# Side-chain swaps in a nanobody against a Sphingomonas PqqD family protein

A lysine in a short loop marked the middle of the binding site on this PqqD family protein from an unclassified Sphingomonas, with a strand on one side and helices on the other. All structures and binding changes reported here were computed, not measured in the lab.

Target sequence: METRQVIFRKNIGQFLETEIDGEAVLMKVETGRFNALKETGMAIWQAIDGHRDPAAIAASLAERYDIAPDICAADIDAFLRELEQAGFVVAA

Starting nanobody: QVQLQESGGGLVQAGGSLRLSCAASGTISSLDTMGWYRQAPGKEREFVATISGFGKPKYADSVKGRFTISRDNAKNTVYLQMNSLKPEDTAVYYCAVGPQLSIEDPGEYTYWGQGTQVTVSS

Predicted complex (target, then binder):
Amino acid sequence: METRQVIFRKNIGQFLETEIDGEAVLMKVETGRFNALKETGMAIWQAIDGHRDPAAIAASLAERYDIAPDICAADIDAFLRELEQAGFVVAA
Amino acid sequence: QVQLQESGGGLVQAGGSLRLSCAASGTISSLDTMGWYRQAPGKEREFVATISGFGKPKYADSVKGRFTISRDNAKNTVYLQMNSLKPEDTAVYYCAVGPQLSIEDPGEYTYWGQGTQVTVSS
Repeated sequence: METRQVIFRKNIGQFLETEIDGEAVLMKVETGRFNALKETGMAIWQAIDGHRDPAAIAASLAERYDIAPDICAADIDAFLRELEQAGFVVAA
Repeated sequence: QVQLQESGGGLVQAGGSLRLSCAASGTISSLDTMGWYRQAPGKEREFVATISGFGKPKYADSVKGRFTISRDNAKNTVYLQMNSLKPEDTAVYYCAVGPQLSIEDPGEYTYWGQGTQVTVSS
């Protein structure tokens, strides 16, 4: 039993999303605070569909982009937990 | 906690080369952007080069073709190879590491080094 295999979904309704120059800008509805997703973070964000654990996200990115083999599911999980802490995703 | 330590700066004649290194003392994500910025006396800090978690480099126009950024994730280290140095490259060079989810202030980095001096004599 692995405690790190969490499937996240976007926390729809709790933020507004816009795109500027290919990067997502997320605004929390309650606070009005903004966050920007940088290139790698944007790619992960686009792969979140509510059905992928971190390993599935890594596989999706490898199919879509020419990614060096040193991106791992543990780093993606850590990023998803940063998104959760900021209020943009929740466990599915 | 991440601490960044730059090394490899110094005095070099125009046309020469230097290689800067920046080692992190803590854990950083392979997804984080790593980069180099520089600040000359009396000027604002300016972008030099970044390398994404996917390994894609970006360069300021003033250094394209002369500088090469690279990273070694196993050693938590980013490098800047500086060739064909010019007096206008003289500055303190700062290493930076930035999260993929940045705070409202664009260009914000979570961790900065203390800087290493590069001086290019004519």

Residues were numbered sequentially along each chain, without an antibody numbering scheme. Each candidate carried swaps in the nanobody and was compared with the parent sequence, the best design up to that point.

## The helical face and the strand edge

The first candidate combined F54N and E104S. In CDR2, F54 had packed against target T40, A43, I67 and I71, while E104 in CDR3 had hydrogen-bonded to target F34, backbone to backbone. The predicted interaction suffered. No reliable pose emerged, so the cause remained unclear.

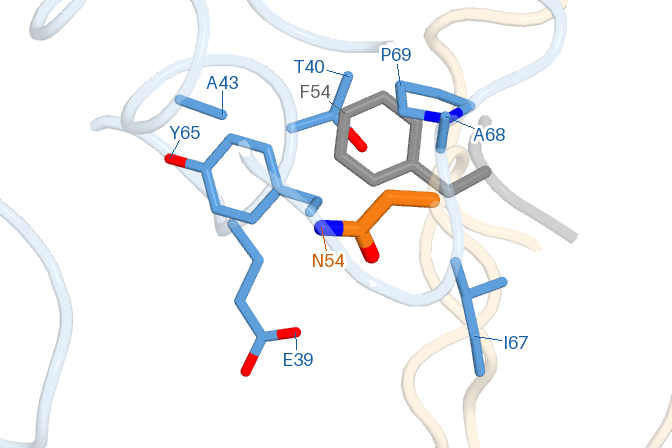
F54N near target T40, A43 and I67, with the old side chain gray, the new one orange and target residues blue. Each close-up shows one of several predicted models, with close polar atoms joined by dashes; the text goes by what most predictions agree on, which may be fewer bonds.

Next came T33D in CDR1, where threonine had made no consistent contact, and I103F in CDR3, where isoleucine had grazed target F34 and N35. All told, the variant was predicted to bind far more strongly, and it became the parent sequence. D33 met target K38 and F103 packed on target N35, while binder P106 and E108 gained contacts with target A36 and K38, respectively. An acid near the lysine and a broader side chain along the strand could each have helped.

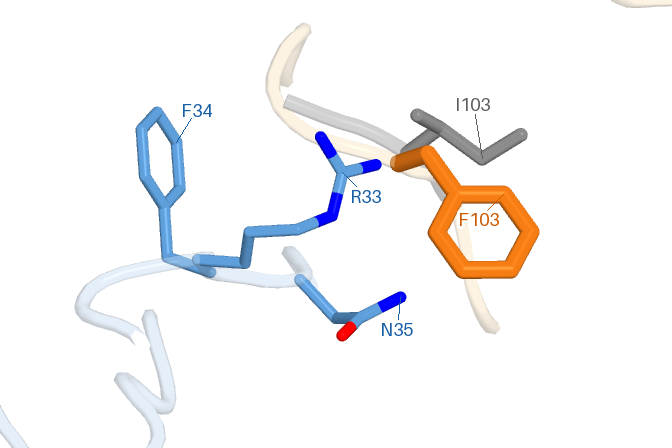
I103F beside target R33, F34 and N35.

L31R and F54L replaced two hydrophobic contacts: CDR1's L31 had rested on target T40, I44 and D75, and F54 on target T40, A43, Y65 and I67. In the model, this looked like a large step backward. No dependable pose was found, though burying a charge near target I44 would plausibly be costly.

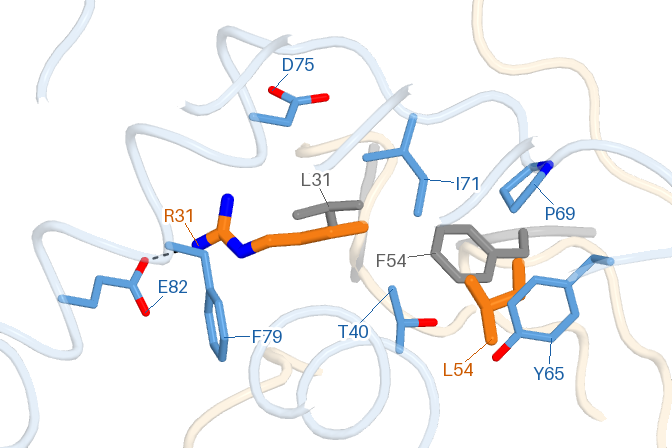
F54L and L31R with target T40, Y65, I71 and D75.

F54L was then paired with G98S, at a CDR3 glycine that had brushed target K38. With these swaps, the binder was expected to bind much as before, and the parent sequence stayed. L54 packed on target E39, T40 and Y65, and S98 on target K38, although binder K58 lost its salt bridge to target E39. Leucine's apparent acceptability here pointed to L31R as the main liability in the previous candidate.

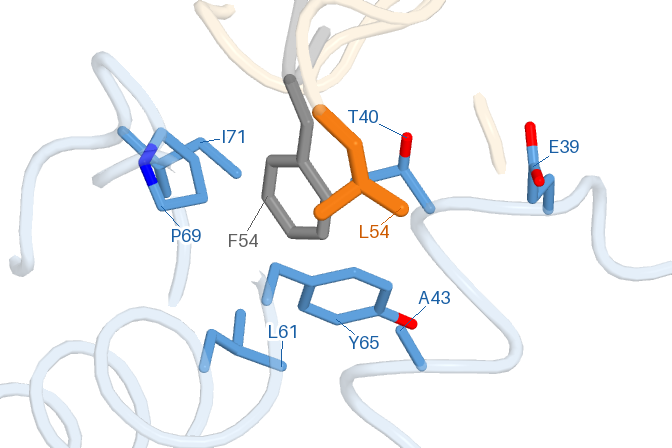
F54L among target E39, T40 and Y65.

## CDR3 along the strand and the lysine loop

G98E altered the same glycine, and E104F removed a glutamate that had formed a salt bridge with target R33 and contacted target F34. The modelled interaction weakened. E98 bridged to target K38 and F104 packed on target I20, V25 and F34, but these gains apparently did not offset the loss of E104's polar bonds and the P106 and E108 contacts.

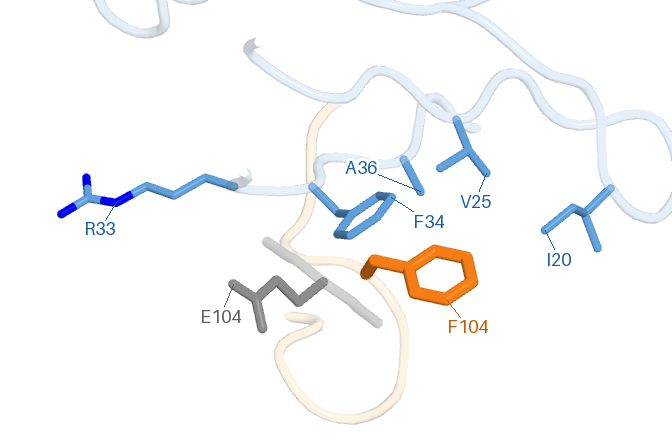
E104F with target I20, V25, R33 and F34.

P99D and G107R changed peripheral CDR3 residues: both had lightly touched target K38, and G107 also target E23. Overall, weaker binding was predicted. Neither new side chain gained a firm contact, and binder S102 lost its hydrogen bond to target N35. Replacing proline and glycine may have disturbed the loop's shape.

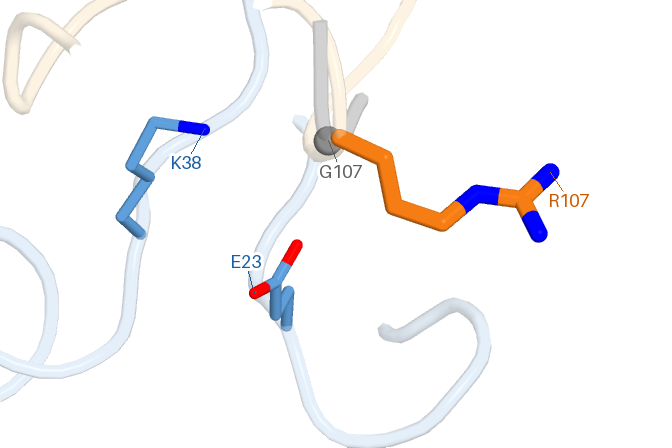
G107R near target E23 and K38.

P99V revisited that proline, together with F103Y, whose phenylalanine had packed on target N35. The computed result looked like a setback. V99 and Y103 only skimmed the target, and binder D33, P106 and E108 lost their contacts. A shift in the loop seemed possible, despite a new salt bridge from binder D105 to target R33.

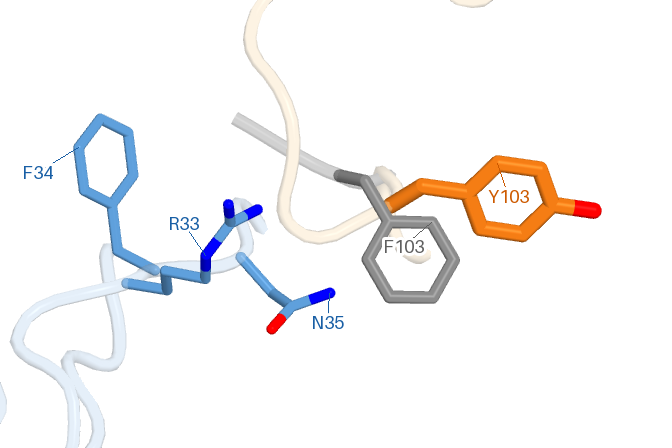
F103Y beside target R33, F34 and N35.

D33V and E104Q neutralized the acids that had met target K38 and R33, respectively. The binder was expected to bind far less avidly. It had no reliable pose, consistent with a need for negative charge opposite at least one of these basic residues.

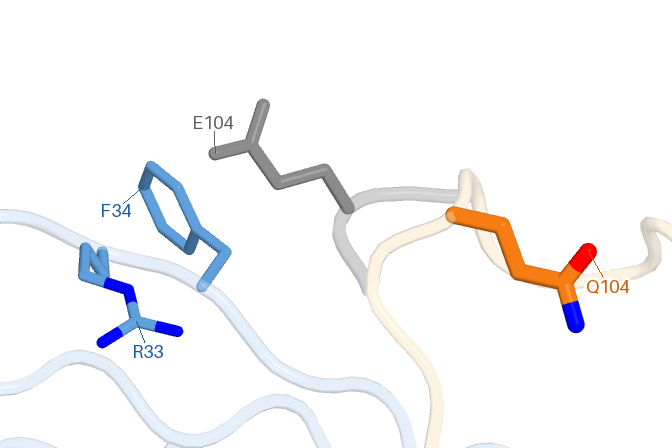
E104Q with target R33 and F34.

D33Q and E104R replaced the same two acids. The predicted interaction suffered greatly. Q33 made only glancing contact with target K38 and E39, and R104 kept neither the salt bridge nor the backbone bond to the strand. Repulsion from target R33 probably contributed.

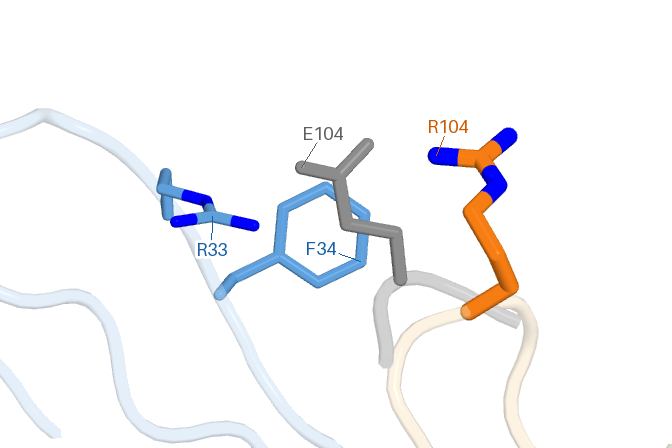
E104R with target R33 and F34.

## The helices and the central loop

L31Q changed the leucine lying against target I44, while E108D shortened a residue whose backbone had hydrogen-bonded to target K38. Taken together, the swaps were predicted to weaken binding sharply. The pose was too uncertain to interpret, but, as with arginine, a polar side chain at binder position 31 probably suited its nonpolar surroundings poorly.

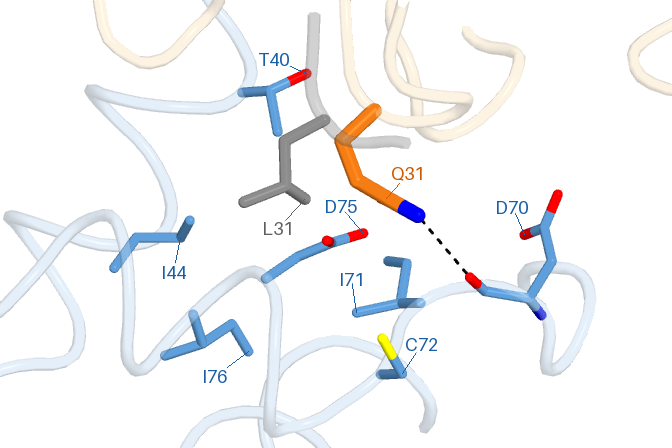
L31Q among target T40, I44, I71 and D75.

S52N altered a CDR2 serine that had grazed target T40, and S102T a CDR3 serine whose backbone had bonded to target N35 and A36. The prediction looked like an improvement, and this became the parent sequence. T102 kept those bonds and added one to the backbone of target A36, while N52 stayed peripheral. Binder L31 and F54 packed more widely, although D33 loosened from target K38. Threonine's preference for extended backbones may have helped, but neither swap was tested alone.

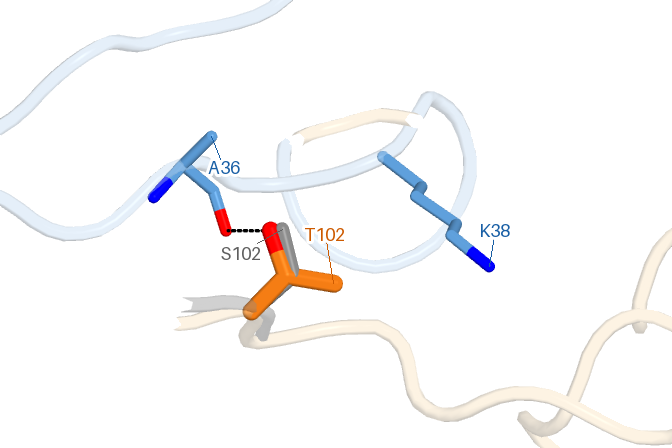
S102T beside target A36 and K38.

Q100T and E104A followed. In CDR3, Q100 had bonded to the target backbone at K38, T40 and G41 and packed on target F79; E104 had held target R33 and F34. The binder was expected to bind less avidly. The shorter T100 lost target T40, and A104 scarcely reached target F34, suggesting that length and polar groups mattered at one or both positions.

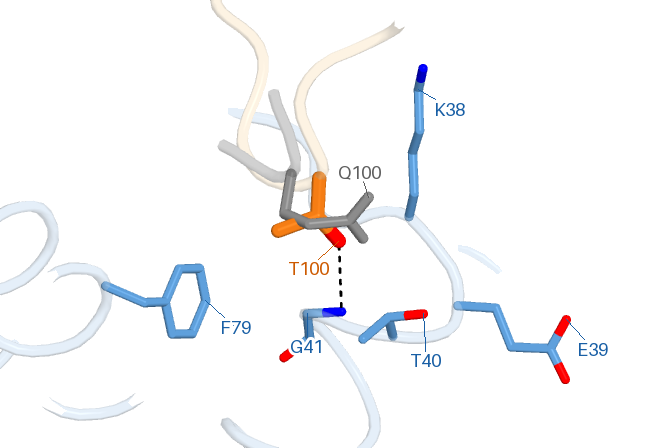
Q100T with target K38, T40, G41 and F79.

F54W enlarged the ring lying on target T40, A43, L61, Y65 and I71, and T102L replaced the threonine bonded to target N35 and A36. The computed interaction deteriorated. W54 exchanged target Y65 for I67, while L102 packed on target K38 but lacked threonine's extra hydrogen bond. That loss, or tryptophan's bulk, may have outweighed a new salt bridge from binder D33 to target K38.

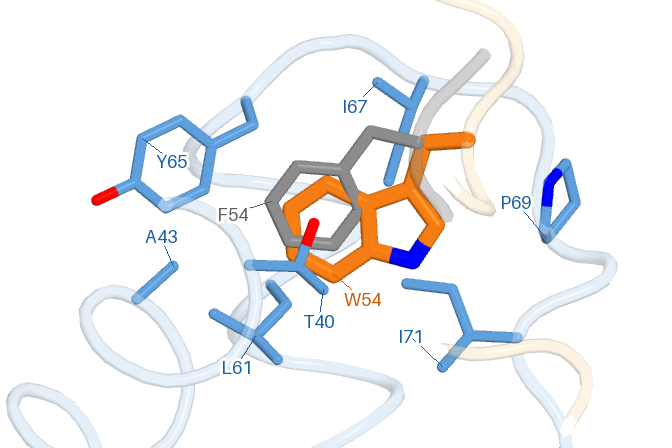
F54W among target T40, A43, L61, Y65 and I67.

## The rim of the site and the CDR3 core

S29N in CDR1 and G98A enlarged residues that had only brushed target D75 and K38, respectively. On balance, the variant was predicted to bind more weakly. Both new side chains packed on those neighbors, but binder P99 lost its backbone bond to target K38, and binder L31 and F103 each lost a contact. Added contact at the rim may have unsettled the rest.

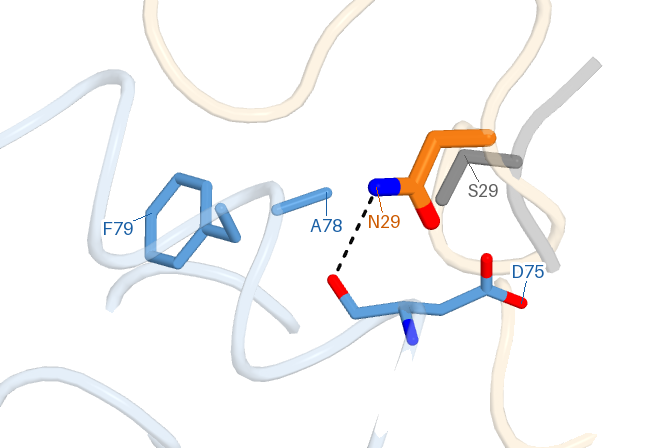
S29N near target D75, A78 and F79.

S29G removed that serine's side chain, and F103L replaced a ring now resting on target R33. The model indicated a large step backward. G29 lost steady contact, L103 merely skimmed the strand, and binder L31 left target I44 and F79. A more flexible CDR1 or the missing ring could have been responsible.

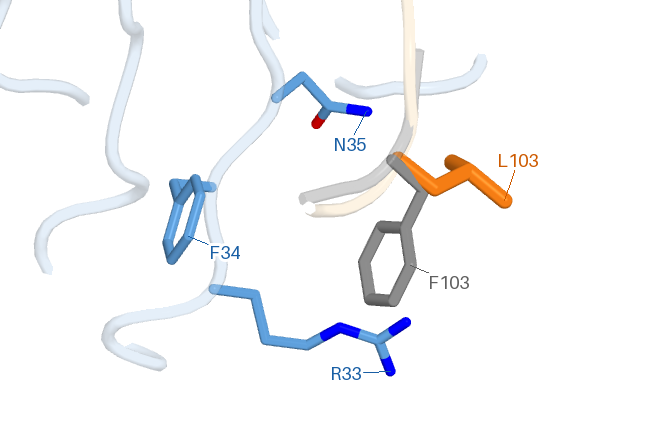
F103L beside target R33, F34 and N35.

L101V shortened a CDR3 leucine packed on target N35, L37, E82 and L83, while T102K replaced the strand-bonding threonine. Binding was expected to be much less avid. V101 reached only target L37 and F79, and K102 kept just the backbone pairing with target A36. Poorer filling and a positive charge near target K38 were both plausible causes.

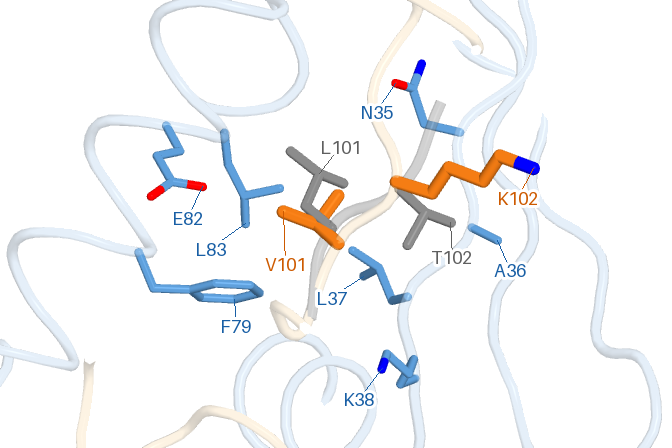
L101V and T102K with target N35, A36, L37, K38 and L83.

N52Y and G98V added bulk where the binder had lightly touched target E39 and T40, and target K38, respectively. The predicted interaction suffered severely. Y52 packed on target E39 and V98 on target K38, but binder K56 lost its salt bridge to E39 and binder P99 its bond to K38. Crowding may have displaced these polar contacts.

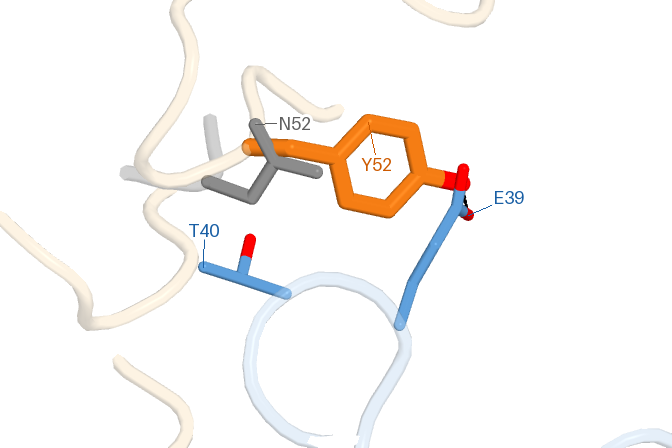
N52Y near target E39 and T40.

D33T restored the original threonine in place of an aspartate grazing target K38, and F103P removed the ring on target R33. In sum, weaker binding was predicted. T33 had no consistent partner and P103 hardly touched the strand, so the lost charge and the lost ring were both possible explanations.

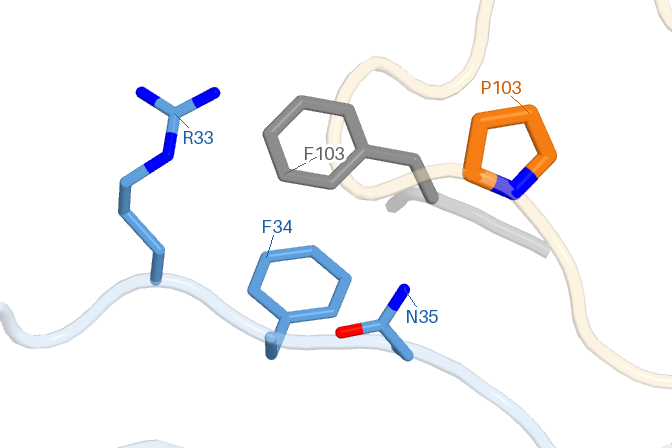
F103P beside target R33, F34 and N35.

## What the target favors

The best design carried T33D, S52N, S102T and I103F. It was predicted to bind far better than the starting nanobody, with moderate confidence in the modelled interface.

Final nanobody: QVQLQESGGGLVQAGGSLRLSCAASGTISSLDDMGWYRQAPGKEREFVATINGFGKPKYADSVKGRFTISRDNAKNTVYLQMNSLKPEDTAVYYCAVGPQLTFEDPGEYTYWGQGTQVTVSS

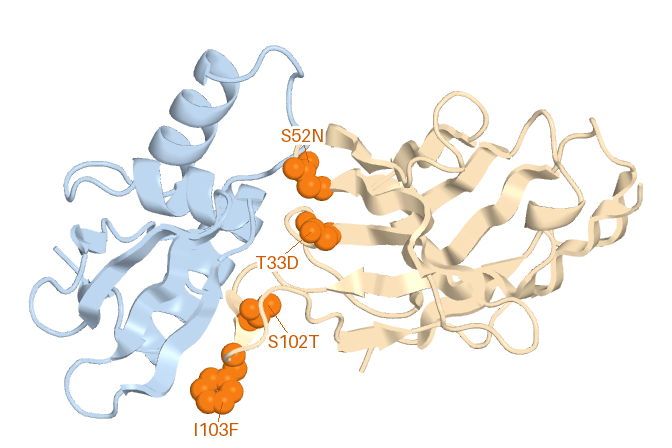
The final complex, with the target pale blue, the binder pale orange and side chains that differ from the start as orange spheres.

The predictions favored a CDR3 running along the target's backbone from F34 to G41. They preferred a long polar Q100 at the turn into the helix, L101 against target L37 and L83, a small hydroxyl-bearing T102, an aromatic F103 and an acidic E104 opposite target R33. On the helices, they favored hydrophobic side chains at binder positions 31 and 54: leucine at the former, and phenylalanine or possibly leucine at the latter. The modelled interface also placed binder D33 near target K38, binder K56 and K58 against target E39, and binder S30 against target D75.

The predictions disfavored polar replacements for binder L31, loss of the acids at 33 and 104, changes to P99, and bulk at 52, 98 or 102. Because swaps came in pairs, each single-position preference remained an inference.